Designing a minibinder against a type 1 fimbrial protein

A site built from strands and loops poses a double chemical problem. Exposed backbone groups give up water readily only in exchange for other hydrogen bonds, while the side chains between them need partners of matching size and polarity. The target here was such a site on a type 1 fimbrial protein from Acinetobacter guerrae, and the binder was a 68-residue miniprotein. However plausible, the structures and binding effects described are computed predictions, not measurements.

Target sequence: MNKVNQILKYISPVLLFIPACTTHADVLVNVTAQMISPACVLYSADQTSPLKLDFGNVQLKSVGEADSSKNFSLIIEGCDFAKDLSIVLSPKSSGVLLYNGRNILATTIDGLGIDLSVMNNNTTQALEVSKKQKITPTAIDGSKYGIQLKADLVNSVPLDQLKAGPFSSSVTITVTYL

Starting binder: DDYEIVIEFDEEDGKYILNVELYRNGELIEERELTFDRYRDMVRAALRIAKELMEKYPDAKQKQIINF

Here is the predicted structure of the unmutated complex.
């Protein structure tokens, strides 16, 4: 026997009896599994590419209110959904904004941020950026799962200190096994 | 070595554009751009390419870009 590697967590012990005339009656059951993490593809349920969330013309008075909130859905395909999954949000263009003790996605407007949440049936899970966070996608069909998200525009400064005008942000999403 | 696979979906002139980048230790070492007429064909290609790269680089991290 050349090599013993990782046995999966559902090991079935097979006891082999060898005639008693040998002191090497042990049979080592070698289970070698090289687990390659299945590739995940994350994409917009709305089939927009890249995924763009357009807040449109938002009045400054509406920042922090429901009128500045957007719901969107992501589809995850190809993962092993029997395993626990996690998400990491990595800001790409505008960095991090501290909002109510949480690190959220900044925008090109100082003091304006995007607070991302995962919506589960009866609960909302607020997400921080740069943090590995467990997610529980919801089954759609055999190979596709969904994540329901909400993006809220929020202000970390008084509204009269926000500059009017266009804004943008971007984020890299990593989905991994926990 | 630390490998990273970055997948980006885009749309231009009614076409869907798949860009796949492979980084090694933060340096871009491979880039593919493919164009499709249908969104589902872009998704299928992304799954195929990601699987091929993960088989070659089993510890690679996979990322998706979302713009706001």
């Amino acid at each position: 026997m050349n090599k013993v590697n990782q046995i999966l967590k559902y090991i079935s012990p097979v006891l082999l009896f060898i005639p008693a005339c040998t002191t090497h009656a042990d049979v080592l059951v070698n289970v070698t599994a090289q687990m390659i993490s299945p590739a995940c593809v994350l994409y917009s349920a709305d089939q927009t590419s890249p995924l763009k969330l357009d807040f449109g013309n938002v009045q400054l008075k509406s920042v922090g209110e429901a009128d500045s909130s957007k719901n969107f859905s992501l589809i995850i395909e190809g993962c092993d959904f029997a395993k626990d999954l996690s998400i990491v949000l990595s800001p790409k263009s505008s960095g991090v904004l501290l909002y109510n003790g949480r690190n959220i996605l900044a925008t090109t407007i100082d003091g304006l941020g995007i607070d991302l949440s995962v919506m589960n049936n009866n609960t909302t899970q607020a997400l921080e950026v740069s943090k590995k966070q467990k997610i529980t996608p919801t089954a759609i069909d055999g190979s596709k799962y969904g994540i329901q998200l909400k993006a809220d525009l929020v202000n970390s400064v008084p509204l009269d200190q926000l500059k009017a005008g266009p804004f943008s942000s971007s984020v890299t999403i990593t989905v991994t096994y926990l | 070595d630390d490998y990273e696979i970055v997948i980006e979906f885009d749309e231009e002139d009614g076409k869907y554009i798949l860009n796949v980048e492979l980084y090694r230790n933060g340096e871009l070492i491979e880039e593919r751009e493919l164009t499709f007429d249908r969104y589902r064909d872009m998704v299928r290609a992304a799954l195929r390419i990601a699987k091929e790269l993960m088989e070659k680089y089993p510890d690679a991290k996979q990322k998706q870009i979302i713009n706001f």

At the start, the binder's helix lay against target Ala39, Val41 and Tyr43, while its fourth strand ran from target Cys40 toward Leu51 and Phe72. Each variant carried replacements in the binder and was compared with the running best from which it was made.

With Phe9Met + Ala50Val + Met54Arg, the modelled interaction got stronger, and this variant became the running best. On the helix, Ala50 had only grazed target Ala39, whereas Val50 packed against target Ala39 and Val41, and Arg54 extended its reach to target Ser37. First-strand Met9 kept the contact with target Tyr43. Fuller hydrophobic packing may have helped, although the binder also shifted.

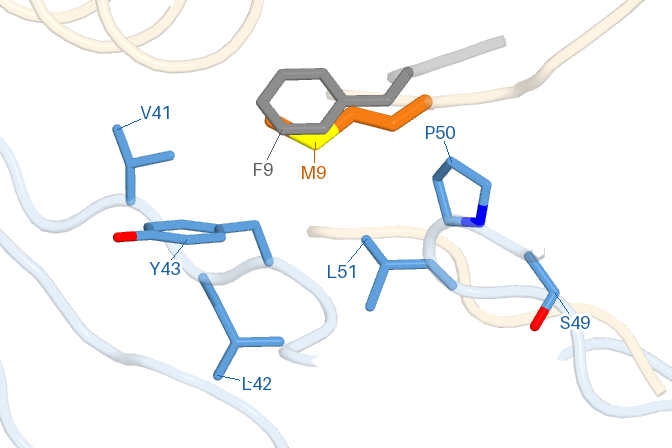
Phe9Met is shown with the old side chain gray, the new one orange and target residues, including Val41, Tyr43 and Leu51, blue. These views use one predicted model apiece and draw its polar contacts as dashes; the text counts only contacts that most of the models share.

Ala46Val + Lys63Tyr + Ile66Tyr was predicted to bind more weakly and was dropped. Helix Val46 still touched target Val41, but on the fourth strand Tyr63 left target Thr172 for Gln34 and Thr176, and Tyr66 paired its backbone with target Ile173 instead of Val171. Binder Met9 and Tyr39 lost target Tyr43, perhaps because the added bulk displaced the binder.

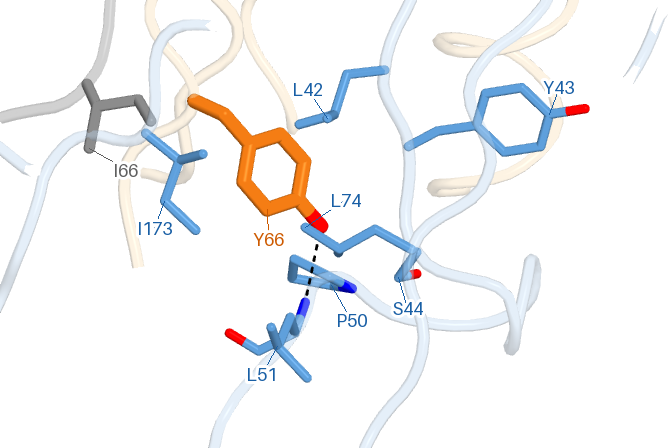
Ile66Tyr is shown near target Leu42, Leu51 and Ile173, with the old binder laid onto the new pose.

Met9Glu + Asp10Met + Asn67Ile was predicted to be highly deleterious, and no reliable binding arrangement emerged. Met9 had rested on target Tyr43, Asp10 had been peripheral, and Asn67 had paired its backbone with target Leu51 and Leu53. Burying a charge at position 9 was one possible cost.

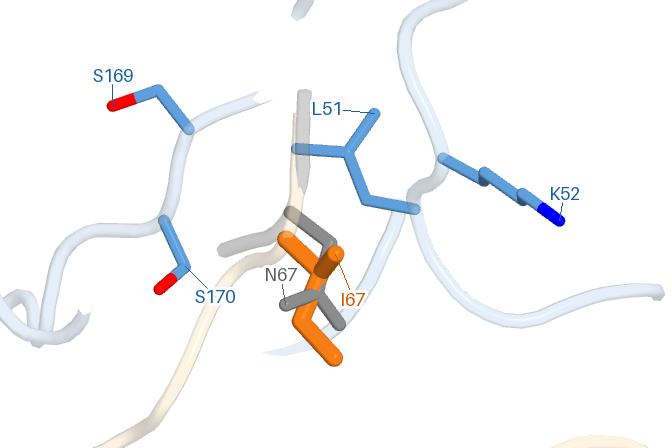
Asn67Ile is shown with target Leu51, Lys52, Ser169 and Ser170.

The modelled interaction got weaker with Glu11Asp + Leu47Ala + Glu55Asn. Asp11 gained a salt bridge to target Lys52, and position 55 stayed off the interface. However, Leu47 had packed against target Val41 and Glu77, and alanine scarcely reached the former. The lost helix packing probably outweighed the new charge pair.

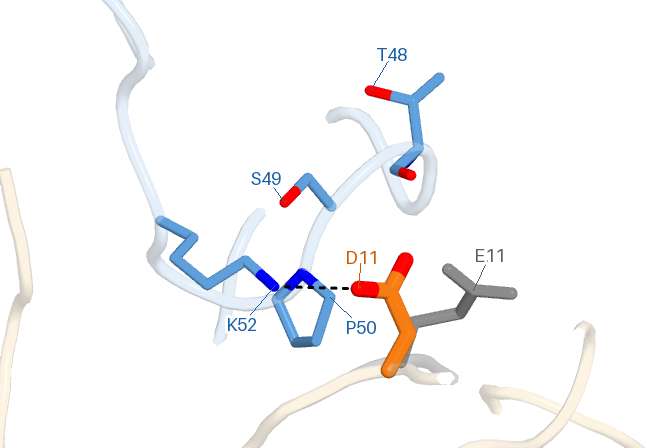
Glu11Asp is shown beside target Pro50 and Lys52.

Lys51Ile + Arg54Phe + Gln64Val was predicted to destabilize the complex greatly, leaving the binder's placement uncertain. Helix positions 51 and 54 had lain near target Ala39. Gln64 had hydrogen-bonded to the backbone of target Leu42, which a valine side chain cannot do, so that loss may have contributed.

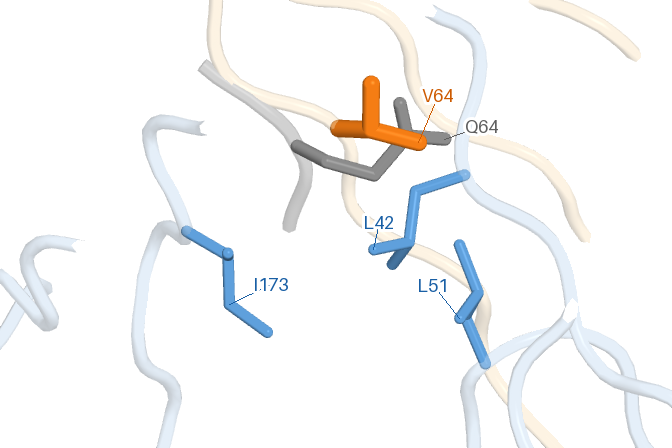
Gln64Val is laid onto the earlier pose, near target Leu42, Leu51 and Ile173.

Leu47Phe + Arg54Lys + Phe68Met was predicted to bind more tightly and became the running best. Phe47 kept leucine's partners and added target Tyr43, a suitable neighbor for an aromatic ring, while Lys54 largely withdrew. Phe68 had sat among target residues including Leu53, Phe55 and Leu116; Met68 instead met target Leu51 and Phe72, and its backbone partner changed from target Ser169 to Val171. In the shifted pose, binder Asp10 and Glu11 formed salt bridges with target Lys92 and Lys52, respectively. No single replacement could be credited.

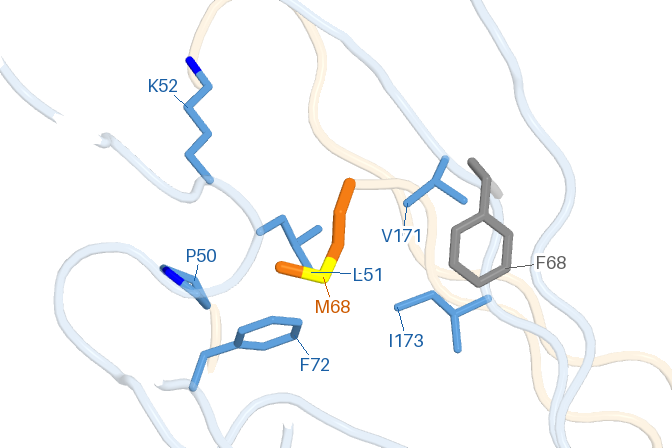
Phe68Met is shown near target Leu51, Phe72 and Val171, with the old binder laid onto the new pose.

Val20Ile + Leu53Phe + Gln62Ile was predicted to be neutral and was not kept. Positions 20 and 53 made no lasting contact with the target. Ile62 gave up glutamine's hydrogen bond to the backbone of target Cys40 but gained packing and backbone pairing with target Tyr177, possibly an even trade.

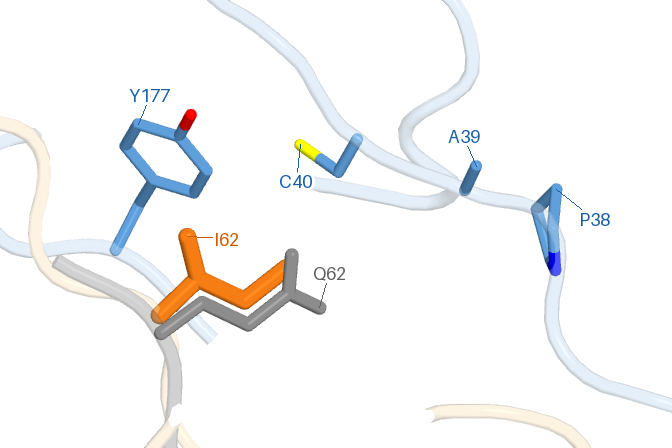
Gln62Ile is shown with target Cys40 and Tyr177.

For Asp10Phe + Glu11His + Gln64Arg, predicted binding was much weaker, with no dependable pose. The variant removed the acids that had paired with target Lys92 and Lys52, and put a long, charged side chain where Gln64 had fitted against target Cys40, Leu42 and Val175. Either change could have been costly.

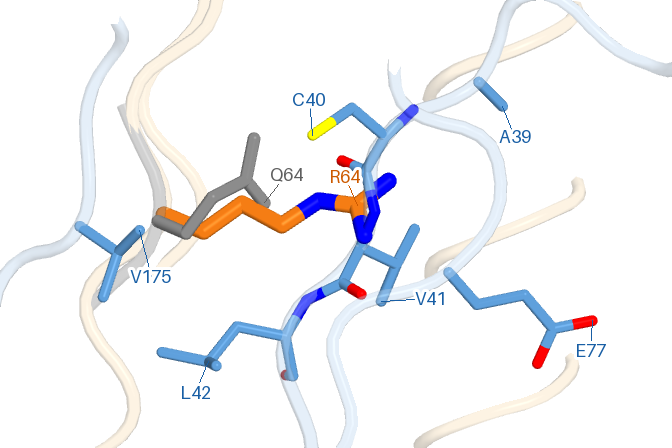
Gln64Arg is laid onto the earlier pose, near target Cys40, Leu42 and Val175.

Phe47Ala + Gln64Arg + Ile66Thr was predicted to be very harmful, and the binder could not be placed with confidence. Besides losing Gln64, it shrank the side chains that had covered target Val41, Leu42 and Tyr43, presumably leaving that hydrophobic patch poorly matched.

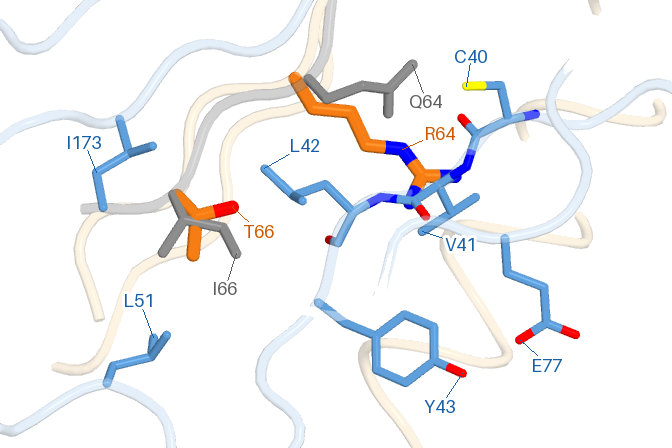
Gln64Arg + Ile66Thr is laid onto the earlier pose, near target Leu42, Tyr43 and Ile173.

Asp10Val + Gln62Phe + Asn67Met made the modelled interaction far weaker. No trustworthy structure resulted, but the old side chains had all made polar contacts, with target Lys92, Cys40 and Thr172, respectively. Their hydrophobic replacements could not reproduce these, which may explain the loss.

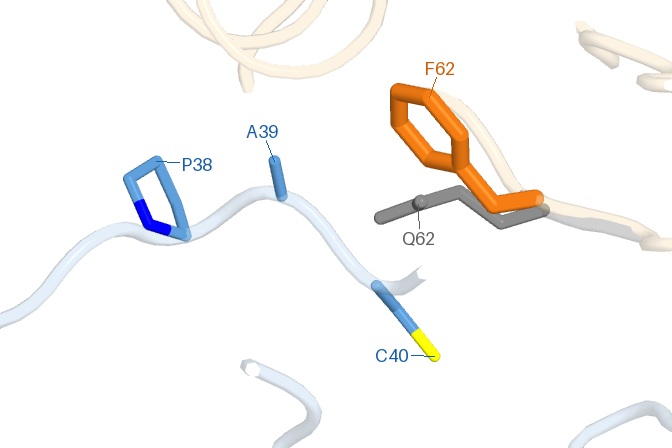
Gln62Phe is laid onto the earlier pose, beside target Pro38, Ala39 and Cys40.

Lys51Arg + Leu53Phe + Gln62Thr was predicted to stabilize the complex and was carried forward. Arg51 only brushed target Ser37 and Ala39, Phe53 stayed off the interface, and Thr62 packed against target Cys40 without glutamine's hydrogen bond. Elsewhere, binder Phe47 gained target Ala39, and binder Gln64 regained its bond to the backbone of target Leu42. The replaced residues' own contacts did not explain the gain, which may have been indirect.

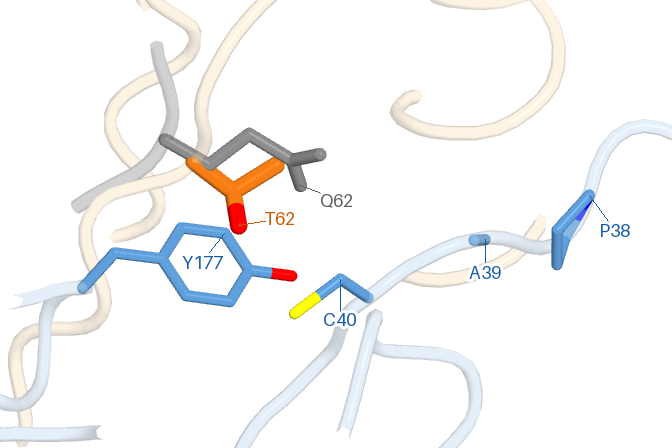
Gln62Thr is shown with target Ala39, Cys40 and Tyr177.

Asp2Glu + Glu33Asp + Arg40Ser was predicted to be harmless, and the running best stayed unchanged. Positions 2 and 33 had no persistent target partners, and position 40 only skimmed target Gln47 with either side chain.

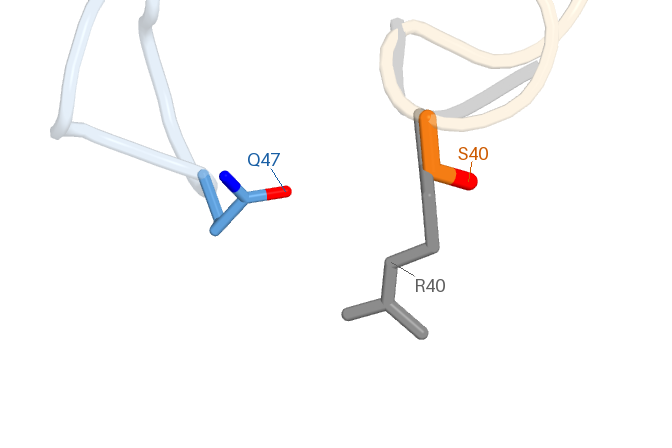
Arg40Ser is shown beside target Gln47.

With Arg40Ser + Glu55Arg + Asp59Gly, the modelled interaction got much weaker, and the binder adopted a different pose. Arg55 lightly touched target Gln34 and Ile36, while Ser40 and Gly59 made no lasting contact. Since Arg40Ser had just been tolerated, the helix charge reversal or the flexible loop glycine seemed likelier causes, though the contacts did not settle this.

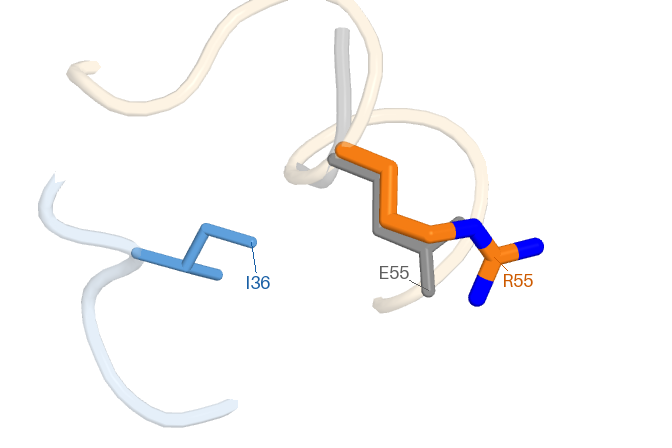
Glu55Arg is shown near target Ile36, with the old binder laid onto the new pose.

Arg40Tyr + Thr62Ile + Ile65Val was predicted to be strongly deleterious and gave no credible pose. Arg40 and Ile65 had hardly touched the target, and isoleucine at position 62, beside target Cys40, had been tolerated earlier. The contacts offered no clear explanation.

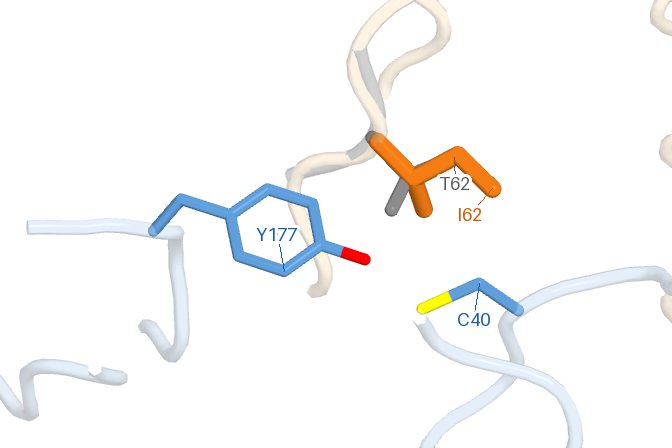
Thr62Ile is laid onto the earlier pose, near target Cys40 and Tyr177.

Ile7Phe + Phe47Trp + Glu55Gln was predicted to bind far more weakly, without a well-defined arrangement. Ile7 and Glu55 had contributed little direct contact, but Phe47 had nestled against target Ala39, Val41, Tyr43 and Glu77. Tryptophan may have been too large there, or Phe7 may have crowded the binder's own fold.

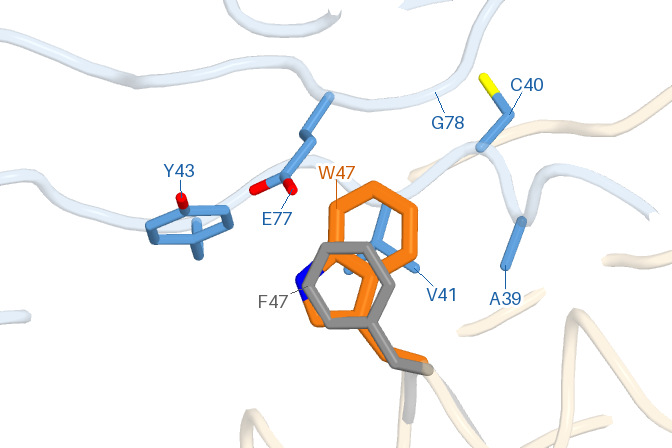
Phe47Trp is laid onto the earlier pose, among target Ala39, Val41, Tyr43 and Glu77.

Severe destabilization of the complex was predicted for Met9Val + Ala46Asp + Ile65Trp, whose placement was unresolved. Ala46 had packed against target Val41, an unfavorable neighbor for a carboxylate. Shortening Met9 beside target Tyr43, or enlarging the lightly engaged Ile65, could also have mattered.

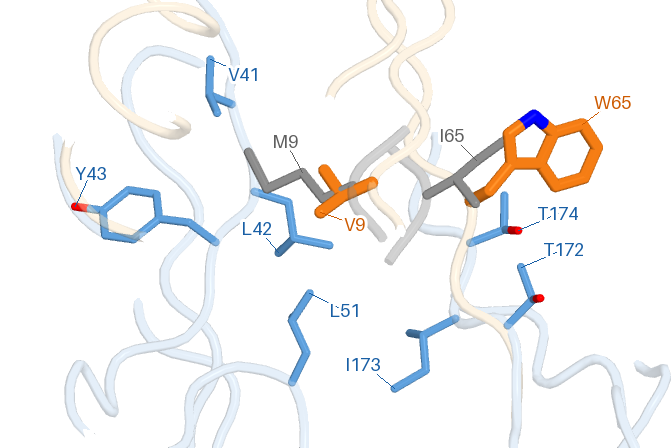
Met9Val + Ile65Trp is laid onto the earlier pose, near target Tyr43, Thr172 and Thr174.

Arg51Asp + Thr62Val + Ile66Leu was predicted to be very harmful, and no convincing complex emerged. It reversed a charge near target Ser37, removed a hydroxyl beside target Cys40, and reshaped a residue that had paired with target Ile173 and packed against target Leu42 and Tyr43. Leucine favors strands less than isoleucine does, but its role was not isolated.

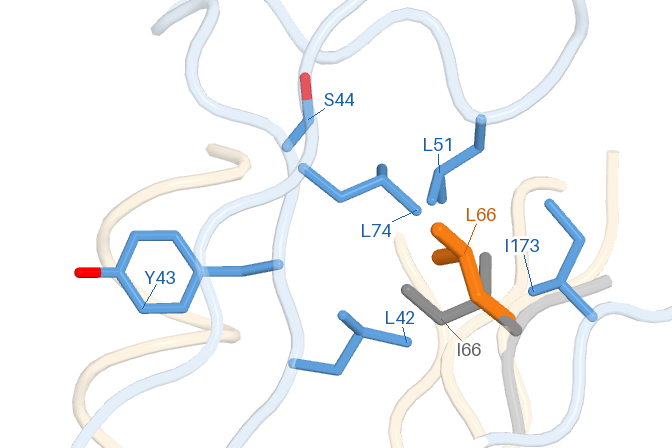
Ile66Leu is shown with target Leu42, Tyr43 and Ile173.

The best design overall carried Phe9Met + Leu47Phe + Ala50Val + Lys51Arg + Leu53Phe + Met54Lys + Gln62Thr + Phe68Met and was predicted to bind far more tightly than the start, with a confidently modelled interface.

Final binder: DDYEIVIEMDEEDGKYILNVELYRNGELIEERELTFDRYRDMVRAAFRIVREFKEKYPDAKTKQIINM

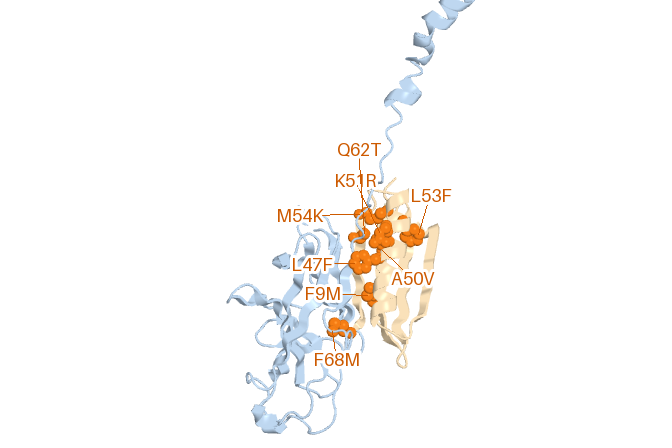
The whole final complex is shown with the target pale blue, the binder pale orange and side chains that differ from the start as orange spheres.

The predictions favored a binder strand whose positions 64, 66 and 68 paired backbone to backbone with target Val175, Ile173 and Val171. The preferred side chains were glutamine at 64, bonding to the backbone of target Cys40 and Leu42, and hydrophobic isoleucine at 66 and methionine at 68. They also favored a nonpolar face over target Ala39, Val41 and Tyr43, made of binder Met9, Val43, small Ala46, aromatic Phe47 and Val50. Around it, binder Asp10 paired with target Lys92, and binder Tyr39 hydrogen-bonded to the backbone of target Ser44. Because replacements came in groups, the warnings are tentative, but the predictions argued against acids at binder positions 9 and 46, alanine or tryptophan at 47, and giving up Asp10, Gln64 or Ile66.